The target was the regulatory alpha subunit of phosphatidylinositol 3-kinase, represented by this domain: GMNNNMSLQNAEWYWGDISREEVNEKLRDTADGTFLVRDASTKMHGDYTLTLRKGGNNKLIKIFHRDGKYGFSDPLTFSSVVELINHYRNESLAQYNPKLDVKLLYPVSKYQQDQVVKED

The starting binder was a nanobody, numbered here sequentially along its chain: QVQLVESGGGLVQAGGSLRLSCAASERLSSIFAMGWFRQAPGKEREFVAAIDGGSGDTDYADSVKGRFTISRDNNKNTISLQMNSLKPEDTAVYYCAAELDPLWSTSAADYDHWGQGTQVTVSS

Here is the predicted structure of the unmutated complex.
């Protein structure tokens, strides 16, 4: 099967060990649905943090990893972070929280940083 | 539905310490995020610190980082804010807040449940 670490490292929206300040910079004034994934601030309780733009604010959602599965809340059902993120490219996150009625539309690409969608 | 009750506020000299507590009416594992916000007269509520109800992961405002520590006690259904090296600029009403659904945010607008607040006054 596919190694999560190898597939994740190739994902354009995965930025690894970047700071909250760097995330804020990359998401400033971007459209709703702009997103990226980084390593969690503490590696003890969750592996990654999804940050997405909604309503002019950054929304942080933890990606949990347990027993080989990934997800935002129990039950964890996705086989990789890439699979989880790709699923929500096409489905709203509202099931987890009504304030997250948005899809993961516009990845912040580490390969093409000048192509992030911006609001006016 | 969830009730939040703050305690521990008071008057303290600059450089001093206080410990705030917030008791929740629900198990902390049922609350996705809890945090502390503060509001000085004439200002909007601002983020201070947040903690994940399940994992215990934390975040802090830059202005308090290194001086304040948020923690939780799942057995007592409380979170606490240890405030060290207090400055007059820390004077505010401190509010405990909770969000029951998956979302961890530093925005007050993302929290649906709030306590009544406890006054912290730091004299020069």
């Amino acid at each position: 099967g596919m190694n999560n670490n190898m597939s994740l490292q190739n994902a354009e929206w995965y930025w690894g060990d970047i700071s909250r300040e760097e995330v804020n910079e990359k998401l400033r004034d971007t459209a709703d649905g702009t997103f990226l994934v980084r390593d969690a601030s503490t590696k003890m309780h969750g592996d990654y943090t999804l940050t997405l733009r909604k309503g002019g604010n950054n929304k942080l959602i933890k990606i949990f990893h347990r027993d080989g599965k990934y997800g935002f809340s129990d039950p964890l059902t996705f086989s990789s972070v890439v699979e989880l993120i790709n699923h929500y490219r096409n489905e709203s996150l509202a099931q987890y929280n009504p304030k997250l009625d948005v899809k993961l539309l516009y990845p912040v690409s580490k390969y093409q940083q000048d192509q992030v969608v911006k609001e006016d | 539905q969830v009730q939040l009750v703050e305690s521990g506020g008071g008057l303290v000299q600059a450089g001093g310490s206080l410990r705030l507590s917030c008791a929740a009416s629900e198990r902390l594992s049922s609350i996705f995020a809890m945090g502390w916000f503060r509001q000085a007269p004439g200002k909007e509520r601002e983020f201070v610190a947040a903690i994940d109800g399940g994992s215990g992961d934390t975040d802090y405002a830059d202005s308090v980082k290194g001086r304040f520590t948020i923690s939780r006690d799942n057995n007592k259904n409380t979170i606490s804010l240890q405030m060290n090296s207090l400055k007059p600029e820390d004077t505010a009403v401190y509010y405990c807040a909770a969000e029951l659904d998956p979302l961890w945010s530093t925005s007050a607008a993302d929290y649906d449940h709030w306590g009544q607040g406890t006054q912290v006054t730091v004299s020069s």

The target site spanned strand residues Asn57 to Lys62, helical residues Arg20 and Tyr96, and loop residues including Ser41, Thr42 and Asn97 to Leu100. All structures and binding effects described here were computed, not measured. Each trial altered the template, meaning the best design so far.

The first trial combined P102I and D110E in CDR3. Predicted affinity worsened. Neither this variant nor the starting nanobody could be placed reliably on the target, so no contacts could explain the loss.

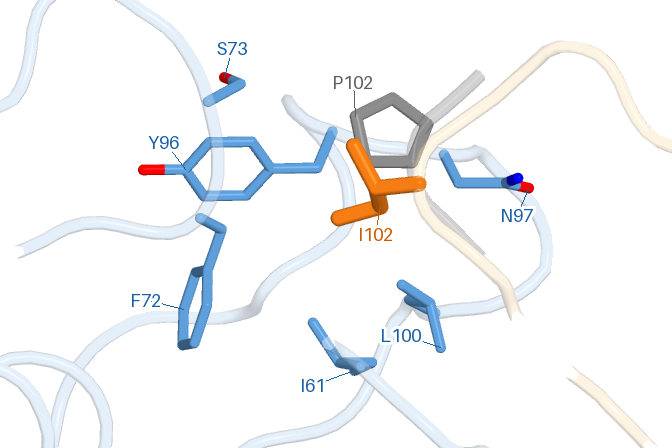
P102I near target Tyr96 and Leu100, with the old side chain gray, the new one orange and target residues blue. Dashes in these pictures mark polar contacts in a single prediction; a bond that most other predictions lack is treated as absent in the text.

With L103F and D110E, also in CDR3, predicted binding went down. The binding mode remained uncertain.

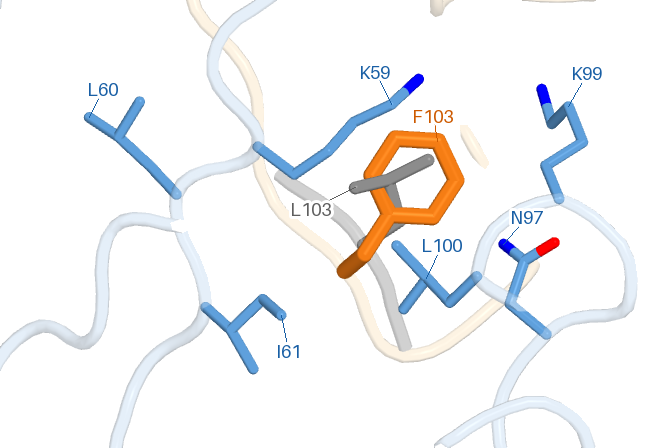
L103F near target Lys59, Asn97, Lys99 and Leu100.

After S55Q in CDR2 and W104M and D110Q in CDR3, the binder showed a loss in modelled affinity. Again, there was no dependable pose to interpret.

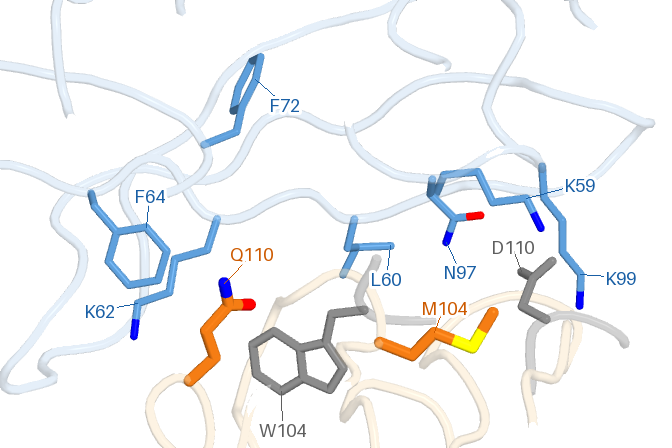
W104M and D110Q near target Lys59, Leu60 and Lys99.

The next trial joined D101R, P102I and L103F. Predicted affinity improved greatly, and a defined interface appeared. Binder Arg101 hydrogen-bonded to the backbone of target Tyr96 and, through its own backbone, to Asn97. Binder Ile102 packed against target Tyr96 and Leu100, and Phe103 against Lys59, Asn97, Lys99 and Leu100. Larger nonpolar groups plausibly suited this surface, since even lysine offers a hydrocarbon stem. No single change could be credited, and all three entered the template.

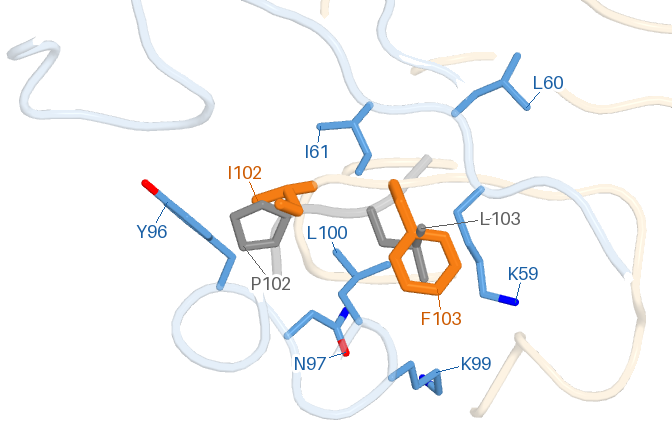
L103F and P102I beside target Lys59, Tyr96, Lys99 and Leu100.

With I102S, predicted binding fell sharply. Isoleucine had rested against target Tyr96 and Leu100, whereas the small, polar serine only grazed them. New hydrogen bonds from CDR2 to target Ser41 and Thr42 apparently could not make up for the lost hydrophobic packing.

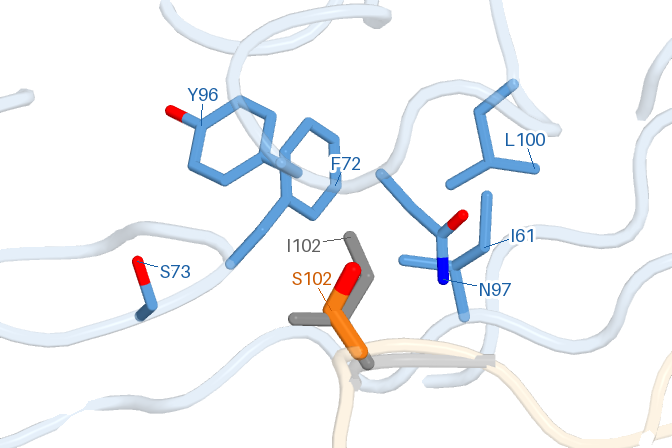
I102S beside target Phe72, Tyr96 and Leu100.

After T58P in CDR2, the binder gained predicted affinity over the template. The threonine's backbone hydrogen bond to target Arg20 disappeared, and proline merely brushed Ser41 and Thr42. However, binder Tyr60 now made a backbone hydrogen bond to Arg20, while binder Phe32 and Arg101 gained packing on target Phe64 and Asn97, respectively. Proline restricts the backbone and may have helped by positioning its neighbors. The change was kept.

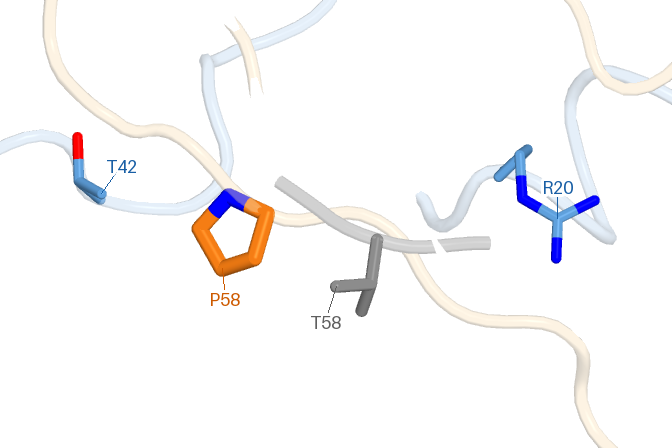
T58P near target Arg20 and Thr42.

D52I in CDR2 was then paired with S107N in CDR3. Computed affinity improved greatly. Binder Asp52 had formed a salt bridge with target Lys62, whereas isoleucine made no lasting contact. Binder Asn107, like the serine before it, packed against and hydrogen-bonded to target Asn57. Although binder Trp104 gained packing on target Ile61, other contacts were lost, and the interface did not clearly explain the gain. Both changes joined the template.

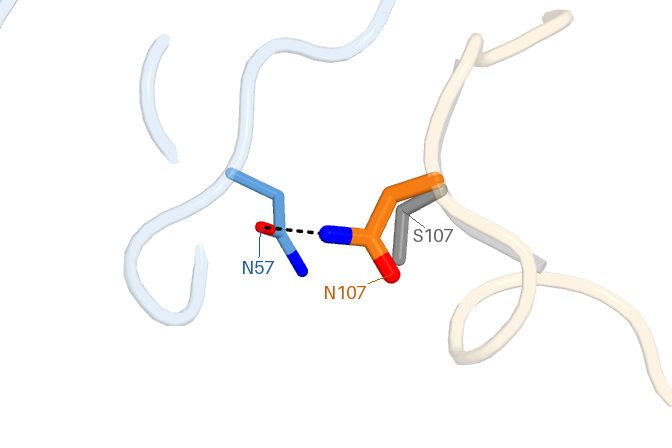
S107N beside target Asn57.

With D59V in CDR2 and Y111Q in CDR3, predicted binding went down. Binder Asp59 had formed a salt bridge with target Arg20, against which valine could only pack. Position 111 barely reached target Lys99 before or after. The lost charge pair was a plausible cause, although it was not tested alone.

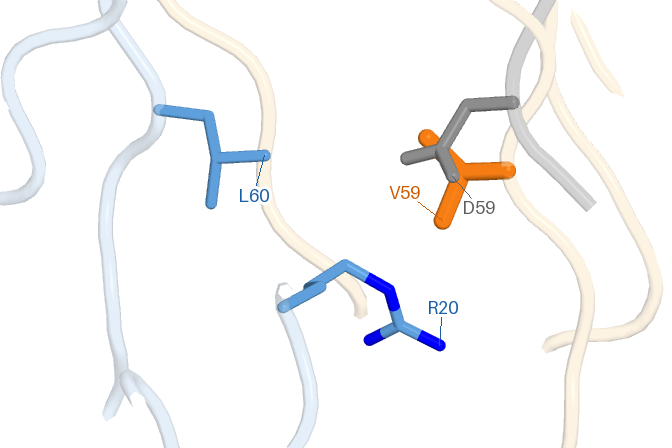
D59V near target Arg20 and Leu60.

After D59E, Y111T and D112P, the binder showed a large loss in modelled affinity. Glutamate preserved the salt bridge to target Arg20 and added a hydrogen bond to Ser41, while Thr111 made no stable contact. Proline removed the salt bridge from binder Asp112 to target Lys99. Binder Glu99 lost its bridge to the same lysine, and Trp104 lost its packing. Disruption of CDR3 was thus a likely explanation, though the three changes could not be separated.

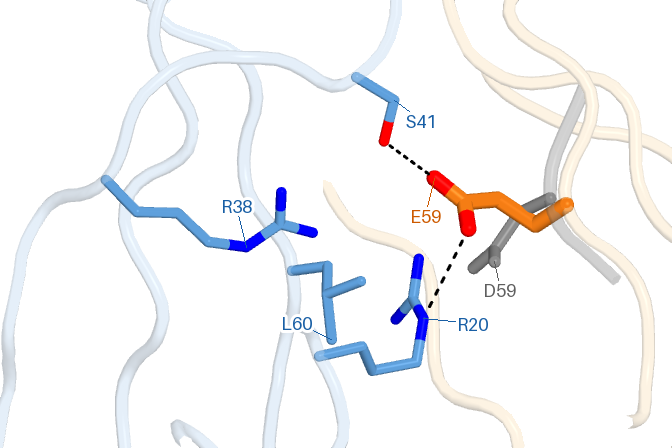
D59E near target Arg20, Arg38 and Ser41.

F103H was tried alone. Predicted affinity worsened. Histidine kept the packing on target Lys59 and Leu100 but lost that on Asn97 and Lys99. Its smaller, more polar ring probably covered this patch less well.

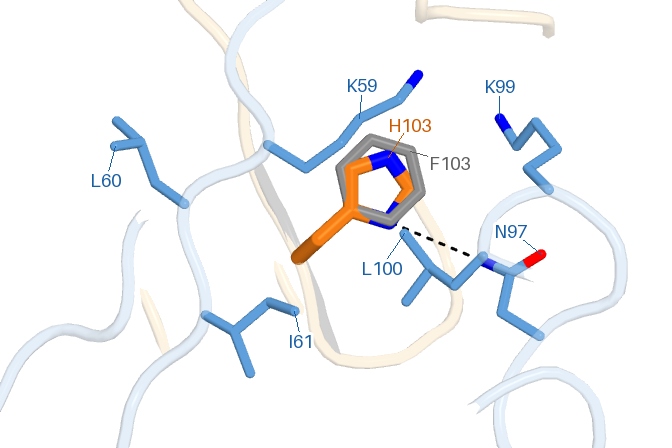
F103H beside target Lys59, Asn97, Lys99 and Leu100.

With F103L and Y111W, predicted binding declined. Leucine packed on target Lys99 and Leu100 but no longer on Lys59 or Asn97, and Trp111 found no steady partner. The result was consistent with a need for phenylalanine's broad face, although Y111W may have contributed.

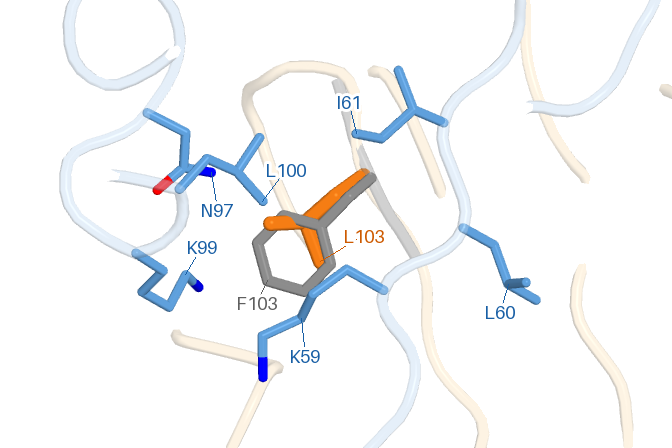
F103L beside target Lys59, Lys99 and Leu100.

After E99W and F103E, both in CDR3, the binder fell far below the template in computed affinity. Binder Glu99 had hydrogen-bonded to target Asn97 and formed a salt bridge with Lys99, and tryptophan did neither. Glu103 hydrogen-bonded to Asn97 but formed no salt bridge with the nearby lysines, while binder Arg101 lost both its hydrogen bonds. The pair probably disturbed the polar network while placing a charge against nonpolar surface.

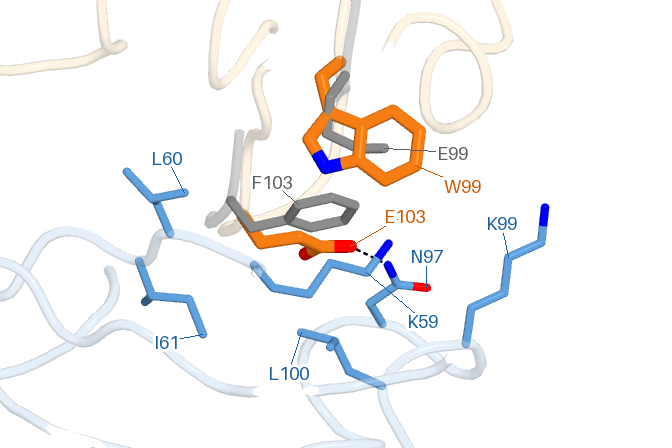
F103E and E99W near target Lys59, Asn97, Lys99 and Leu100.

F103I was also tested singly. Predicted affinity worsened greatly. Isoleucine packed on the same target residues as phenylalanine, so its own contacts did not explain the drop. Elsewhere, binder Ser55 lost its hydrogen bond to target Lys62, and Trp104 its packing on Ile61. Branching close to the backbone may have shifted the loop.

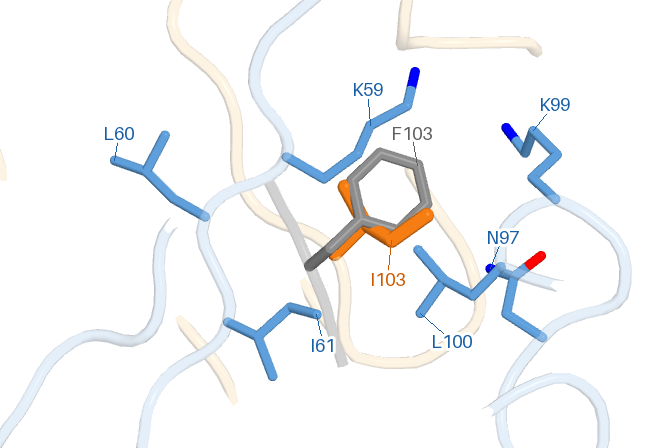
F103I beside target Lys59, Asn97, Lys99 and Leu100.

With D57A in CDR2 and D110N and Y111R in CDR3, predicted binding dropped steeply. Alanine gave up binder Asp57's salt bridge to target Lys62 and its packing on Thr42. Asn110 kept a backbone hydrogen bond to target Lys99 but replaced the salt bridge to Lys59 with a hydrogen bond. Arg111, like tyrosine, hardly reached Lys99. Together, removing two acids and adding a base probably matched this lysine-rich surface poorly.

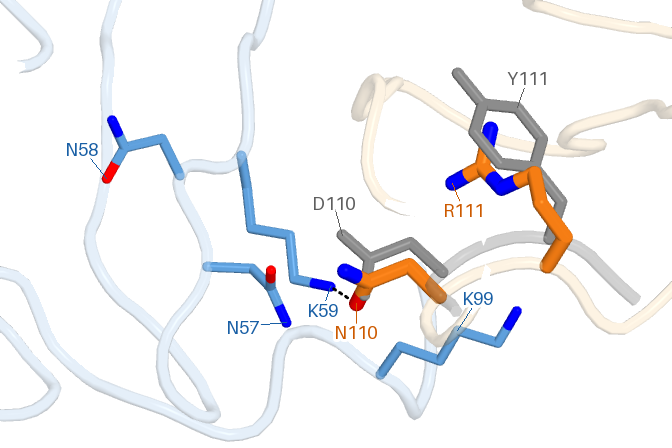
D110N and Y111R near target Lys59 and Lys99.

After W104Q in CDR3, the binder showed a large loss in predicted affinity. Glutamine retained the backbone-to-backbone hydrogen bond and packing with target Leu60 but lost Ile61. Binder Ser55 and Asp57 also lost their bonds to target Lys62, and Arg101 its bond to Tyr96. The bulky indole may therefore have both covered the strand and steadied surrounding contacts.

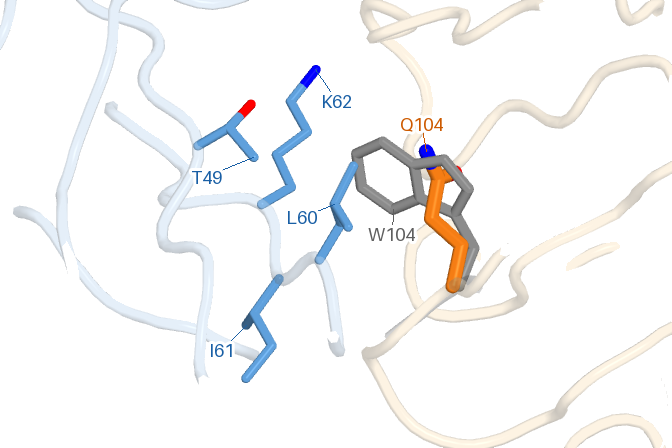
W104Q beside target Leu60, Ile61 and Lys62.

The best design carried D52I, T58P, D101R, P102I, L103F and S107N. It had a confidently modelled interface and was predicted to bind far better than the start.

Its sequence was: QVQLVESGGGLVQAGGSLRLSCAASERLSSIFAMGWFRQAPGKEREFVAAIIGGSGDPDYADSVKGRFTISRDNNKNTISLQMNSLKPEDTAVYYCAAELRIFWSTNAADYDHWGQGTQVTVSS

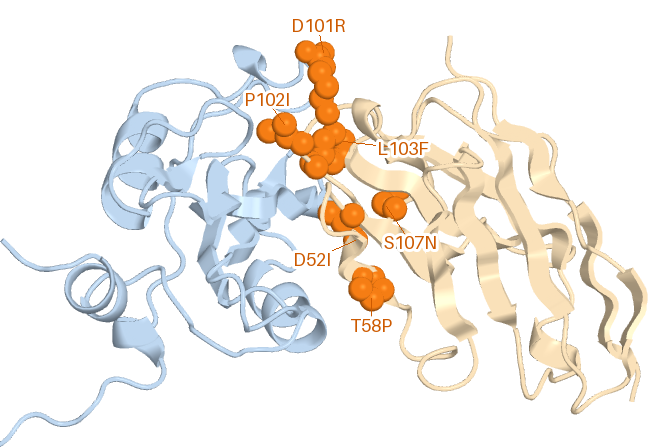
The final complex, with the target pale blue, the binder pale orange and side chains that differ from the start as orange spheres.

The predictions favored a hydrophobic center in CDR3: isoleucine at binder position 102 against target Phe72, Tyr96 and Leu100, phenylalanine at 103 between Lys59 and the Asn97 to Leu100 loop, and tryptophan at 104 along Leu60 and Ile61. Binder Arg101 supplied hydrogen bonds beside this center. Proline at 58 was also favored, as were Ile52 and Asn107 as a pair.

Around the center, the predictions favored keeping acids opposite the target's bases: binder Asp57 at Lys62, Asp59 at Arg20, Asp110 at Lys59, and Glu99 and Asp112 at Lys99. That evidence came from combined changes, and not every salt bridge was needed, as the loss of Asp52 showed. The changes to avoid were those that stripped away these remaining acids, put small or polar side chains at 102 to 104, or exchanged the ring of Phe103 for an aliphatic group.